The target is endoribonuclease YbeY from Candidatus Schekmanbacteria.

Target sequence: MKITIQNISKTDLKIDTNKLKKHLNDILAELGEKKASLNIVLVNNEYIKELNLRYRKINRATDILAFTADQEKELKEGNEKEMGDIAISLEMAKLQSKIFKNSLEKEVTLLLTHGVLHLLGYDHHNKKDEEKMNSLQKELMEKYYKHKN

Starting minibinder sequence: EEEEEEEEEEERREELFKRYLVALVEALFELMKRSSEEDDEDDGYDKEDIMEIMIFLFEKVIERWNAAQ

Computed backbone of the complex, before any changes:
Amino acid sequence: MKITIQNISKTDLKIDTNKLKKHLNDILAELGEKKASLNIVLVNNEYIKELNLRYRKINRATDILAFTADQEKELKEGNEKEMGDIAISLEMAKLQSKIFKNSLEKEVTLLLTHGVLHLLGYDHHNKKDEEKMNSLQKELMEKYYKHKN
Amino acid sequence: EEEEEEEEEEERREELFKRYLVALVEALFELMKRSSEEDDEDDGYDKEDIMEIMIFLFEKVIERWNAAQ
Repeated sequence: MKITIQNISKTDLKIDTNKLKKHLNDILAELGEKKASLNIVLVNNEYIKELNLRYRKINRATDILAFTADQEKELKEGNEKEMGDIAISLEMAKLQSKIFKNSLEKEVTLLLTHGVLHLLGYDHHNKKDEEKMNSLQKELMEKYYKHKN
Repeated sequence: EEEEEEEEEEERREELFKRYLVALVEALFELMKRSSEEDDEDDGYDKEDIMEIMIFLFEKVIERWNAAQ
């Protein structure tokens, strides 16, 4: 299992990338993905807006972009069994964390969990799998964040 | 009694949605206030950028509300 996280957001927002890696490793293990390769980049609104425009033709910032391995064939890569790449704007995640009353770490973990499930094709197998995706995301988040003490 | 607890939880979820909307408006007000109080004329947060961010955040609020039990 190979997970890399780079923080290039150039913001004052602090986040523990080692803790994020631990959460992702646990999530992927729970999903049975032992040979996953995933690259994560933490960016800002300006950076993700440019990505969204370049690859999705949508000229606005978003919180997360996920790119499957097939979409990256136009990019230079040589890795087999790559799950894909995920970009997250820490600026957008911070705004969302305030609205939804989560820590920044929890908000980013929520986004990463959703992105991973999407890359694994949970919404691709069946339109009815959306309910299972939401339930699984909720279960994974509750397991790692212990809302009840 | 347990049916009353389920109705109370439904009402609490509706109050949470209203709190999300209030927080969304507060974020808008804060972004606009900072933009006008900063003496930087070109800091990158113009009114069009703020509008786009707020529209996205509203969509996210709706999305999370629909996914919540």

Every structure and binding outcome described here is a computational prediction, not a measurement.

## Trial 1

Binder S36, in helix 1, and K47, in helix 2, make no lasting contact with the target. Does S36->E + K47->L favour predicted binding or disfavour it?

Result: It favours it, and this variant becomes the incumbent, the design on which further replacements are made. Neither new residue engages the target, although binder Y45 gains a hydrogen bond to target N45. Any benefit is probably indirect and cannot be assigned to either replacement.

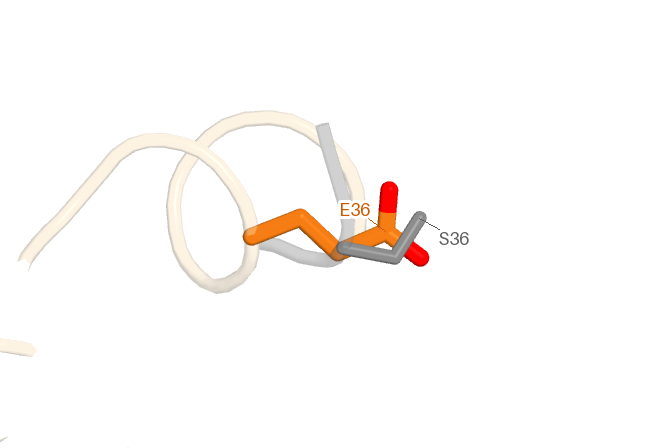
S36->E, with no target residue near enough to draw; close-ups show the old side chain in gray, the new one in orange and target residues in blue. In every panel, a dashed line is a polar contact in that particular model; some don't hold up in repeat predictions, and the text doesn't count them.

## Trial 2

Binder E11 and E15 sit in helix 1, neither with a steady partner on the target. Is there any predicted binding penalty from E11->A + E15->R?

Result: None, and no bonus either, so the incumbent stays. A11 and R15 also remain out of contact, which may be why the shift in charge matters so little.

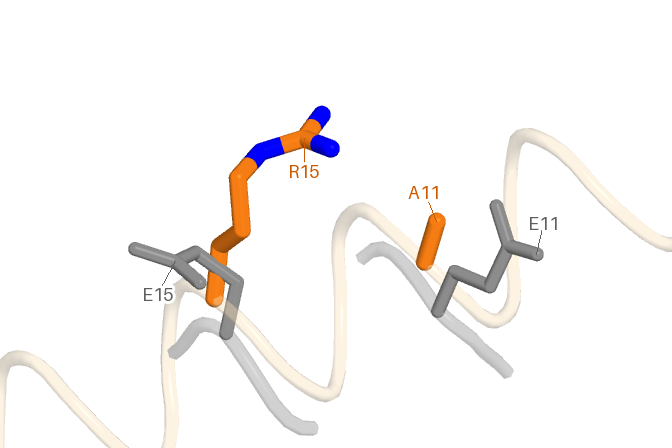
E11->A + E15->R, with no target residue near enough to draw.

## Trial 3

Binder Y20, in helix 1, rests against target F100. In helix 2, I55 grazes target R60, while R64 lies against target F100 and L110 and forms a salt bridge with target E107. Claim: the Y20->L + I55->D + R64->M variant is a better predicted binder than the incumbent. Agree or disagree?

Result: Disagree; it is predicted to bind far worse and cannot be placed reliably on the target. Methionine cannot form the salt bridge, and two neighbours of target F100 change at once. Either could contribute, as could the new charge at binder position 55.

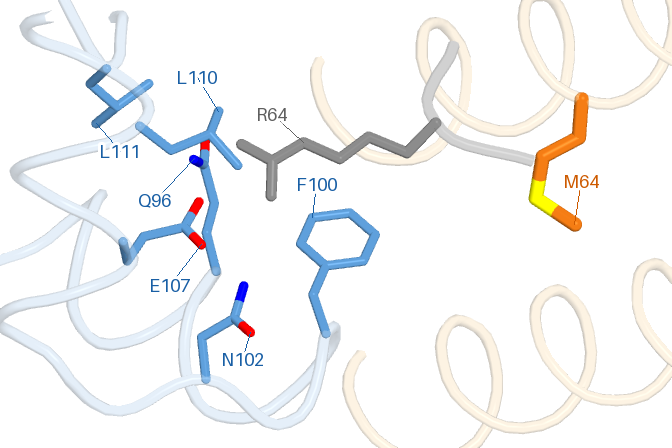
R64->M, overlaid on the incumbent's pose, with target F100, E107 and L110.

## Trial 4

In binder helix 2, E59 pairs with target R60, and R64 pairs with target E107 while touching target F100 and L110. With E59->G + R64->F, is the binder expected to become less sticky toward the target?

Result: Yes, far less sticky in the prediction, with no trustworthy bound arrangement. Neither new residue can make a salt bridge, and glycine tends to loosen helices, so both charge pairing and helix stability may suffer.

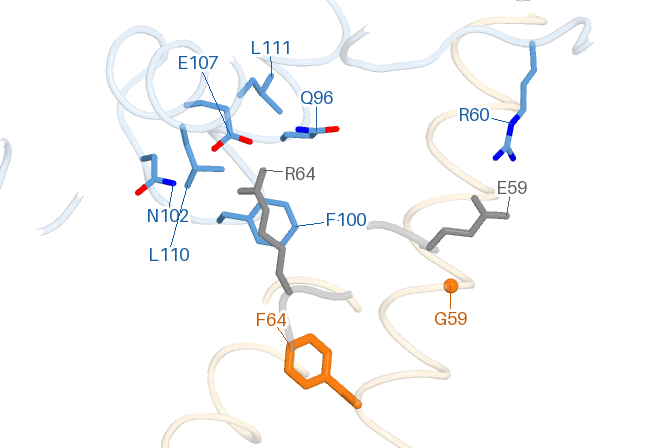
E59->G + R64->F, overlaid on the incumbent's pose, with target R60, F100 and E107.

## Trial 5

Binder S35, in helix 1, has no steady target contact, whereas D49, in helix 2, forms a salt bridge with target K49. Suppose S35->R + D49->E were introduced. What would happen to predicted binding?

Result: Probably little change at all, and the incumbent stays. Binder R35 finds no partner, and E49 keeps the bridge. The target's flexible lysine seems to accommodate either length of acidic side chain.

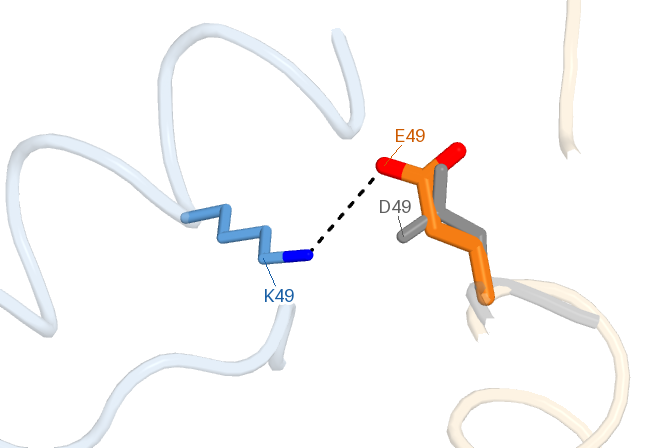
D49->E beside target K49.

## Trial 6

Binder R34, in helix 1, forms a salt bridge with target E91, and R64 contacts target F100, L110 and E107. Does R34->Y + R64->K favour predicted binding or disfavour it?

Result: It disfavours it. Binder Y34 has no lasting contact, and K64 retains only target F100. Positive charge alone may not suffice at position 64, where arginine offers longer reach and a broader hydrogen-bonding group, though this trial does not separate the two replacements.

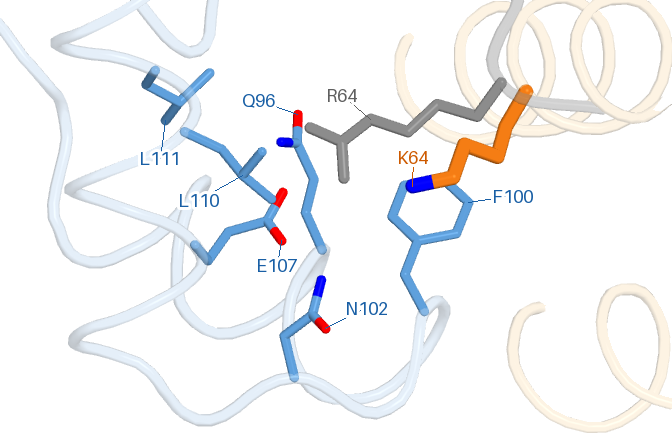
R64->K with target F100, E107 and L110.

## Trial 7

Binder R34 pairs with target E91. In helix 2, F56 nestles against target T62, D63 and M92, while K60 bridges to target D63 and touches target F100. Is there any predicted binding penalty from R34->K + F56->W + K60->R?

Result: Yes, a penalty. Binder K34 loses the bridge, but W56 and R60 keep the old partners. W56 even adds a hydrogen bond to target Q96, which binder L57 now touches too. The contacts do not clearly explain the decline; the larger side chains may fit less comfortably.

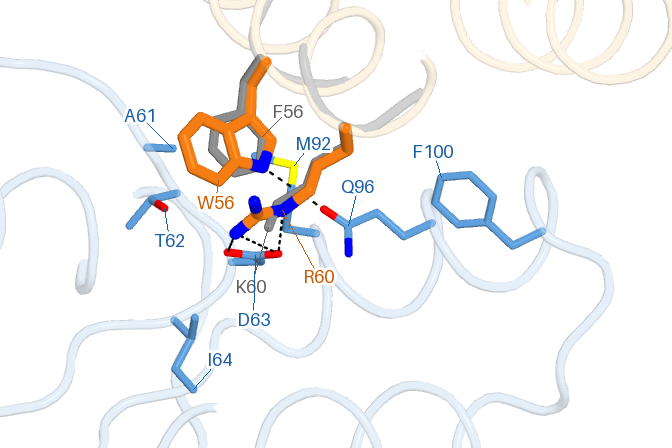
F56->W + K60->R with target T62, D63, M92, Q96 and F100.

## Trial 8

Binder E6, early in helix 1, has no steady target contact. Y45, in the loop between the helices, hydrogen-bonds to target N45 and E91. Claim: the E6->P + Y45->P variant is a better predicted binder than the incumbent. Agree or disagree?

Result: Disagree; it is predicted to be about equal and is not kept. Neither proline engages the target, suggesting that the tyrosine's hydrogen bonds add little, perhaps because water can satisfy the same groups.

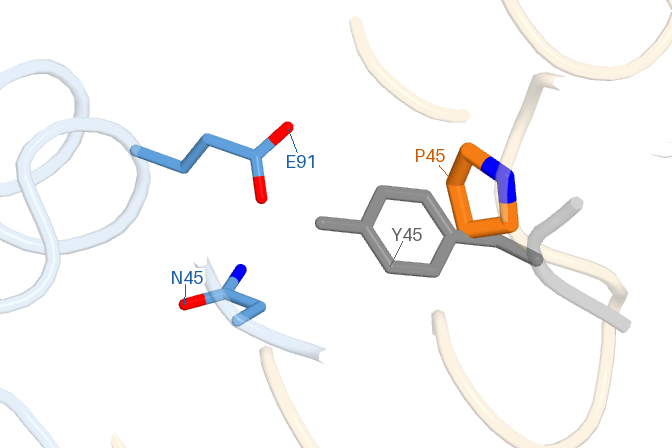
Y45->P with target N45 and E91.

## Trial 9

Binder Y45 hydrogen-bonds to target N45 and E91, and F56 sits against target T62, D63 and M92. With Y45->H + F56->Y, is the binder expected to become less sticky toward the target?

Result: No, it is modelled as about equally sticky, and the incumbent stays. Binder H45 loses the loop's hydrogen bonds. Y56 keeps the ring's packing, reaches target R60, and hydrogen-bonds to target T62 and D63, including the latter's backbone. These bonds may only repay the cost of taking the hydroxyl out of water.

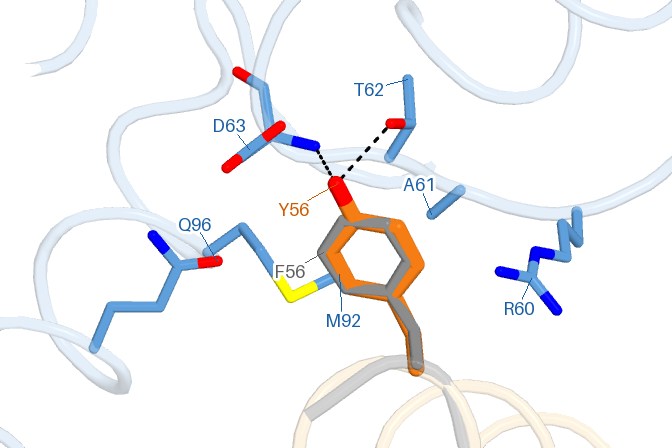
F56->Y with target R60, T62, D63 and M92.

## Trial 10

Binder R34 and Y45 both engage target E91, and Y45 also bonds to target N45. Suppose R34->E + Y45->D were introduced. What would happen to predicted binding?

Result: Probably little change, so neither replacement is kept. Neither acidic residue holds a target contact. Since both links to target E91 disappear without evident cost, this polar patch appears to contribute little.

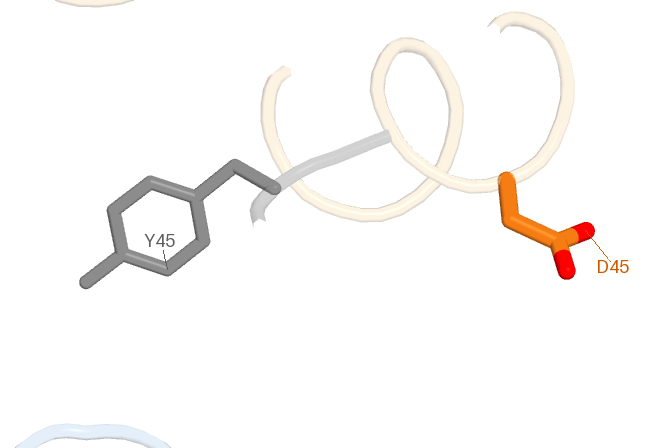
Y45->D, with the old binder overlaid on the new pose and no target residue near enough to draw.

## Trial 11

Along binder helix 1, Y20 touches target F100, A23 touches target I99, and L31 touches target L95. Does Y20->A + A23->I + L31->I favour predicted binding or disfavour it?

Result: It strongly disfavours it. Binder A20 now meets target I99, I23 meets target L95 and I99, and I31 loses contact. Elsewhere, binder L16 reaches target F100, R19 reaches target I99 and K101, and E30 loses its salt bridge to target K98. The pattern suggests that redistributing bulk shifts the helix into a poorer fit, despite the new contacts.

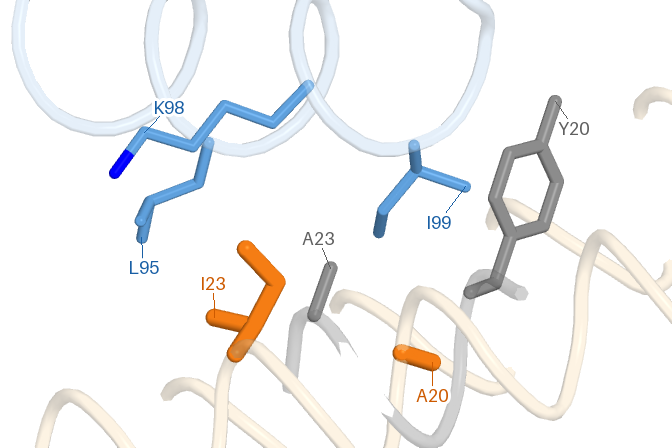
Y20->A + A23->I, with the old binder overlaid on the new pose, beside target L95, K98 and I99.

## Trial 12

In binder helix 1, E30 pairs with target K98 and R34 with target E91. Binder F56 lies against target T62, D63 and M92. Is there any predicted binding penalty from E30->D + R34->M + F56->E?

Result: None, and no bonus either; the incumbent stays. Binder D30 keeps its bridge, while M34 has no partner. E56 touches target T62 and M92, hydrogen-bonds to that threonine and bridges to target R60, but sits near the like charge of target D63. Binder K60 shifts its packing from target F100 to target D63. The new polar attractions may offset the repulsion and lost packing.

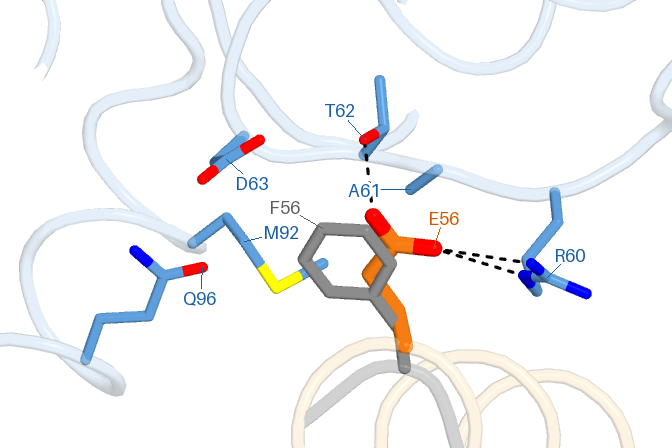
F56->E with target R60, T62, D63 and M92.

## Trial 13

Binder R34 pairs with target E91, and V61, in helix 2, rests against target F100. Claim: the R34->F + V61->F variant is a better predicted binder than the incumbent. Agree or disagree?

Result: Disagree; it is predicted to bind far worse. Binder F34 loses the bridge, and F61 still touches target F100. Because trials 10 and 12 tolerate losing that bridge, crowding by the large ring at position 61 is a plausible cause, though it is not tested alone.

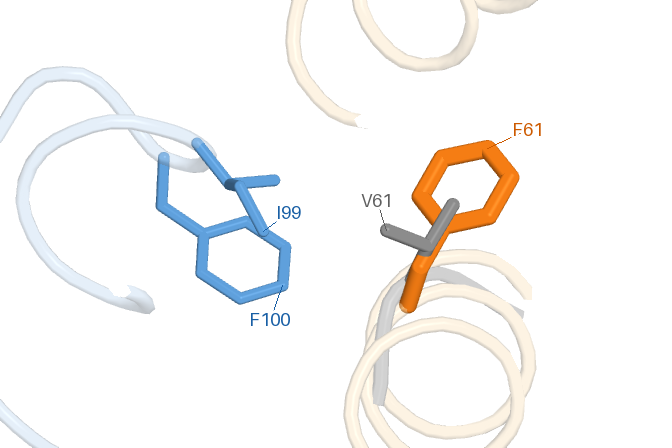
V61->F with target I99 and F100.

## Trial 14

Binder E30 bridges to target K98, Y45 bonds to target N45 and E91, and F56 touches target T62, D63 and M92. With E30->P + Y45->M + F56->H, is the binder expected to become less sticky toward the target?

Result: No, it is computed to be about as sticky, and the incumbent stays. Binder P30 and M45 lose their contacts, while H56 keeps the ring's partners and hydrogen-bonds to target Q96. The lost links seem dispensable, unless the histidine is compensating for them.

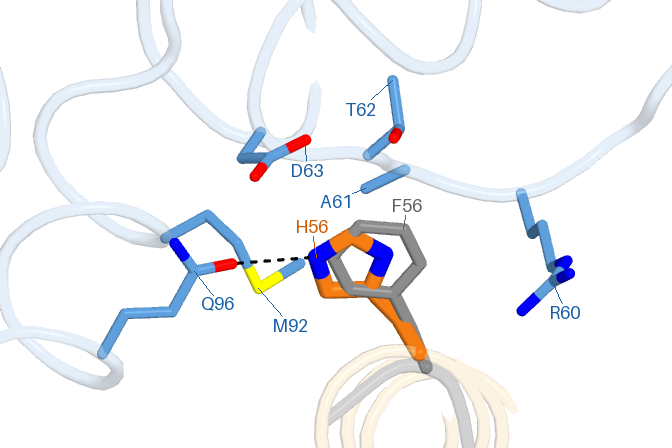
F56->H with target T62, D63, M92 and Q96.

## Trial 15

Binder E5, in the opening loop, and L28, in helix 1, have no steady target contact. A27, also in helix 1, only brushes target L95. Suppose E5->T + A27->V + L28->G were introduced. What would happen to predicted binding?

Result: It would likely improve, and this variant becomes the incumbent with all three replacements. Binder V27 fits against target L95, K98 and I99, while T5 and G28 stay out of contact. Valine's extra methyl groups plausibly fill space over this largely nonpolar patch, but the other replacements may also contribute.

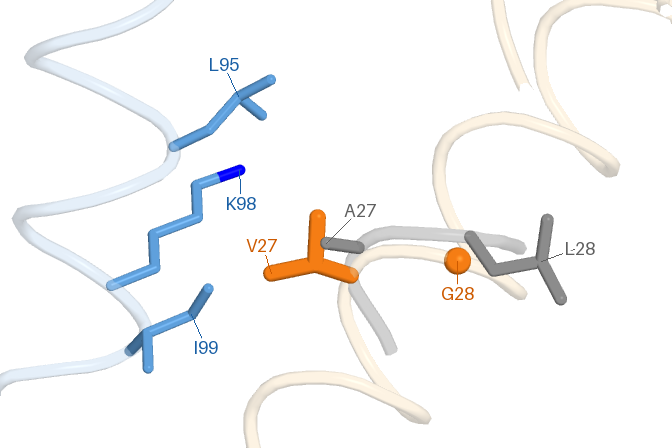
A27->V + L28->G with target L95, K98 and I99.

## Trial 16

Binder E15 and V25, in helix 1, have no lasting target partners, and I55, in helix 2, grazes target R60. Does E15->R + V25->A + I55->E favour predicted binding or disfavour it?

Result: Neither, it seems, and the incumbent stays. Binder R15 and A25 remain out of contact, and E55 only skims target R60. Placing opposite charges near each other evidently does not guarantee a salt bridge.

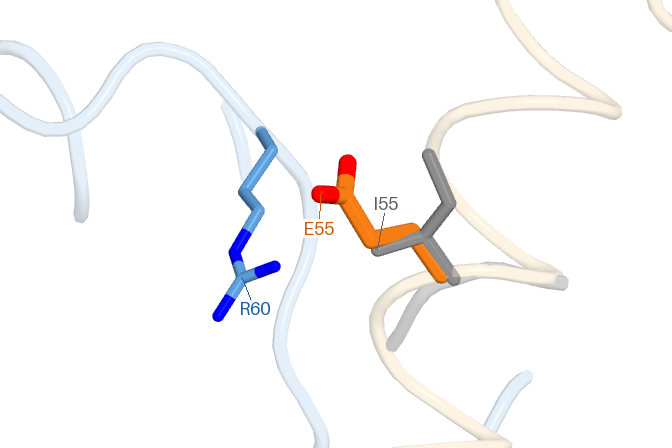
I55->E beside target R60.

## Trial 17

Binder E30, E59 and R64 form salt bridges with target K98, R60 and E107, respectively, and R64 also lies against target F100. Is there any predicted binding penalty from E30->A + E59->V + R64->N?

Result: Yes, a large penalty, and no dependable bound structure emerges. The neutral replacements cannot preserve these bridges. Since trial 14 tolerates losing binder E30, the helix 2 changes are the likelier cause, echoing trial 4.

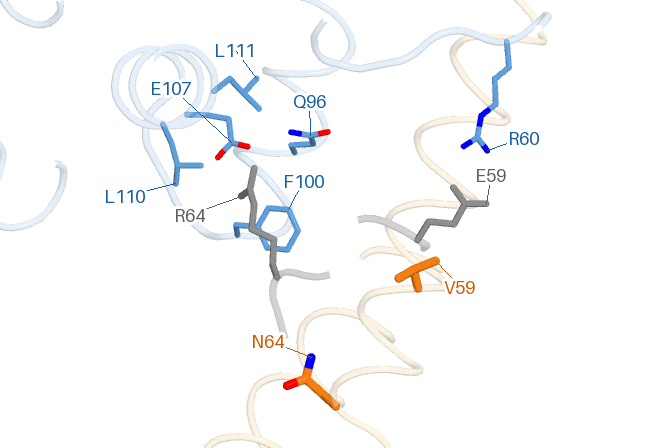
E59->V + R64->N, overlaid on the incumbent's pose, with target R60, F100 and E107.

## Trial 18

Binder Y20 and R64 both touch target F100, and R64 pairs with target E107. Q69, at the binder's tail, has no steady contact. Claim: the Y20->R + R64->Q + Q69->Y variant is a better predicted binder than the incumbent. Agree or disagree?

Result: Disagree; it is predicted to bind worse. Binder R20 touches target I99 and F100, Q64 keeps target F100 but loses the bridge, and Y69 finds no partner. Binder V27 also loses target I99. The missing charge pair and disturbed nonpolar packing may both contribute.

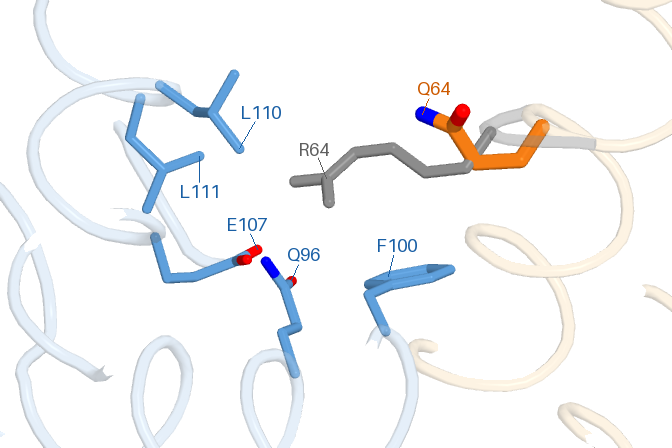
R64->Q with target F100, E107 and L110.

## Trial 19

Binder L31 touches target L95. In helix 2, L57 sits among target M92, L95, Q96 and I99, and E59 pairs with target R60. With L31->I + L57->A + E59->A, is the binder expected to become less sticky toward the target?

Result: Yes, less sticky in the prediction. Binder I31 only brushes target L95, A57 scarcely reaches target L95 and I99, and A59 has no partner. Shortening L57 probably leaves a hydrophobic gap, though its cost cannot be separated from the other losses.

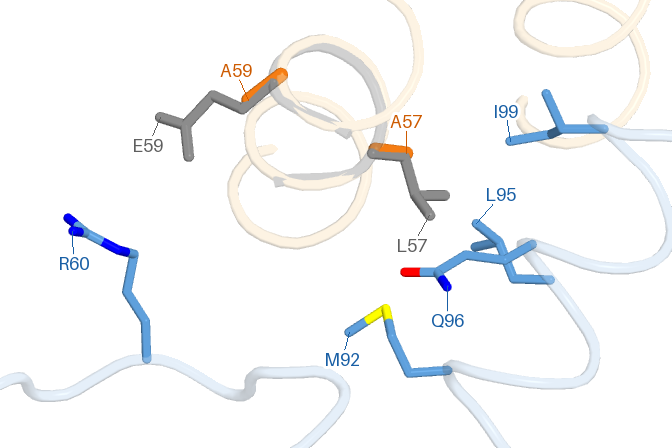
L57->A + E59->A with target R60, M92, L95, Q96 and I99.

## The best design and what the target wants

The best design is the incumbent from trial 15, carrying E5->T + A27->V + L28->G + S36->E + K47->L. It is predicted to bind far better than the starting design, with a confidently modelled interface.

Final sequence: EEEETEEEEEERREELFKRYLVALVEVGFELMKRSEEEDDEDDGYDLEDIMEIMIFLFEKVIERWNAAQ

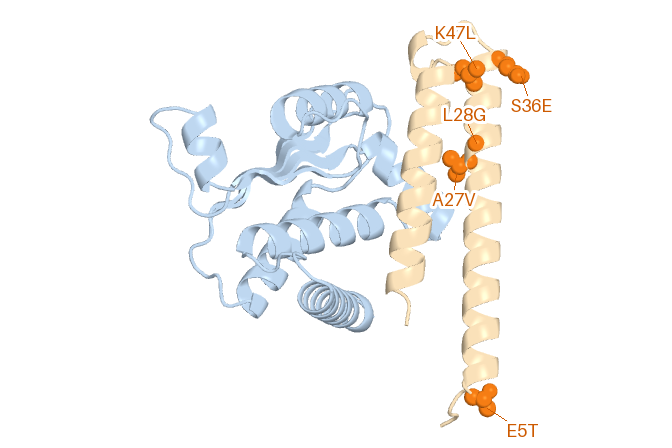
The final complex, with the target in pale blue, the binder in pale orange and side chains that differ from the start as orange spheres.

The predictions favour a closely fitted nonpolar face over target M92, L95, I99 and F100. The binder supplies it with Y20, A23, L24, V27 and L31 from helix 1, and I53, L57 and V61 from helix 2. Size appears to matter: the favoured combination has an aromatic ring at 20, a small residue at 23, valines at 27 and 61, and leucines at 31 and 57.

Beside that face, the predictions favour complementary charges, with binder E59 facing target R60, K60 facing target D63, and R64 facing target E107 while lying against target F100. Every variant that replaces one of these fares worse, though always with other replacements present, so their individual importance remains an inference.

The models are more permissive at binder positions 30, 34 and 45, whose polar contacts can be lost without evident cost. Position 49 accepts either acid, and position 56 accepts phenylalanine, tyrosine, histidine or glutamate in the combinations tried, with no overall gain from extra hydrogen bonds. On these predictions, the changes to avoid are shrinking binder Y20 or L57, enlarging A23 or V61, and giving up the salt bridges of E59 and R64.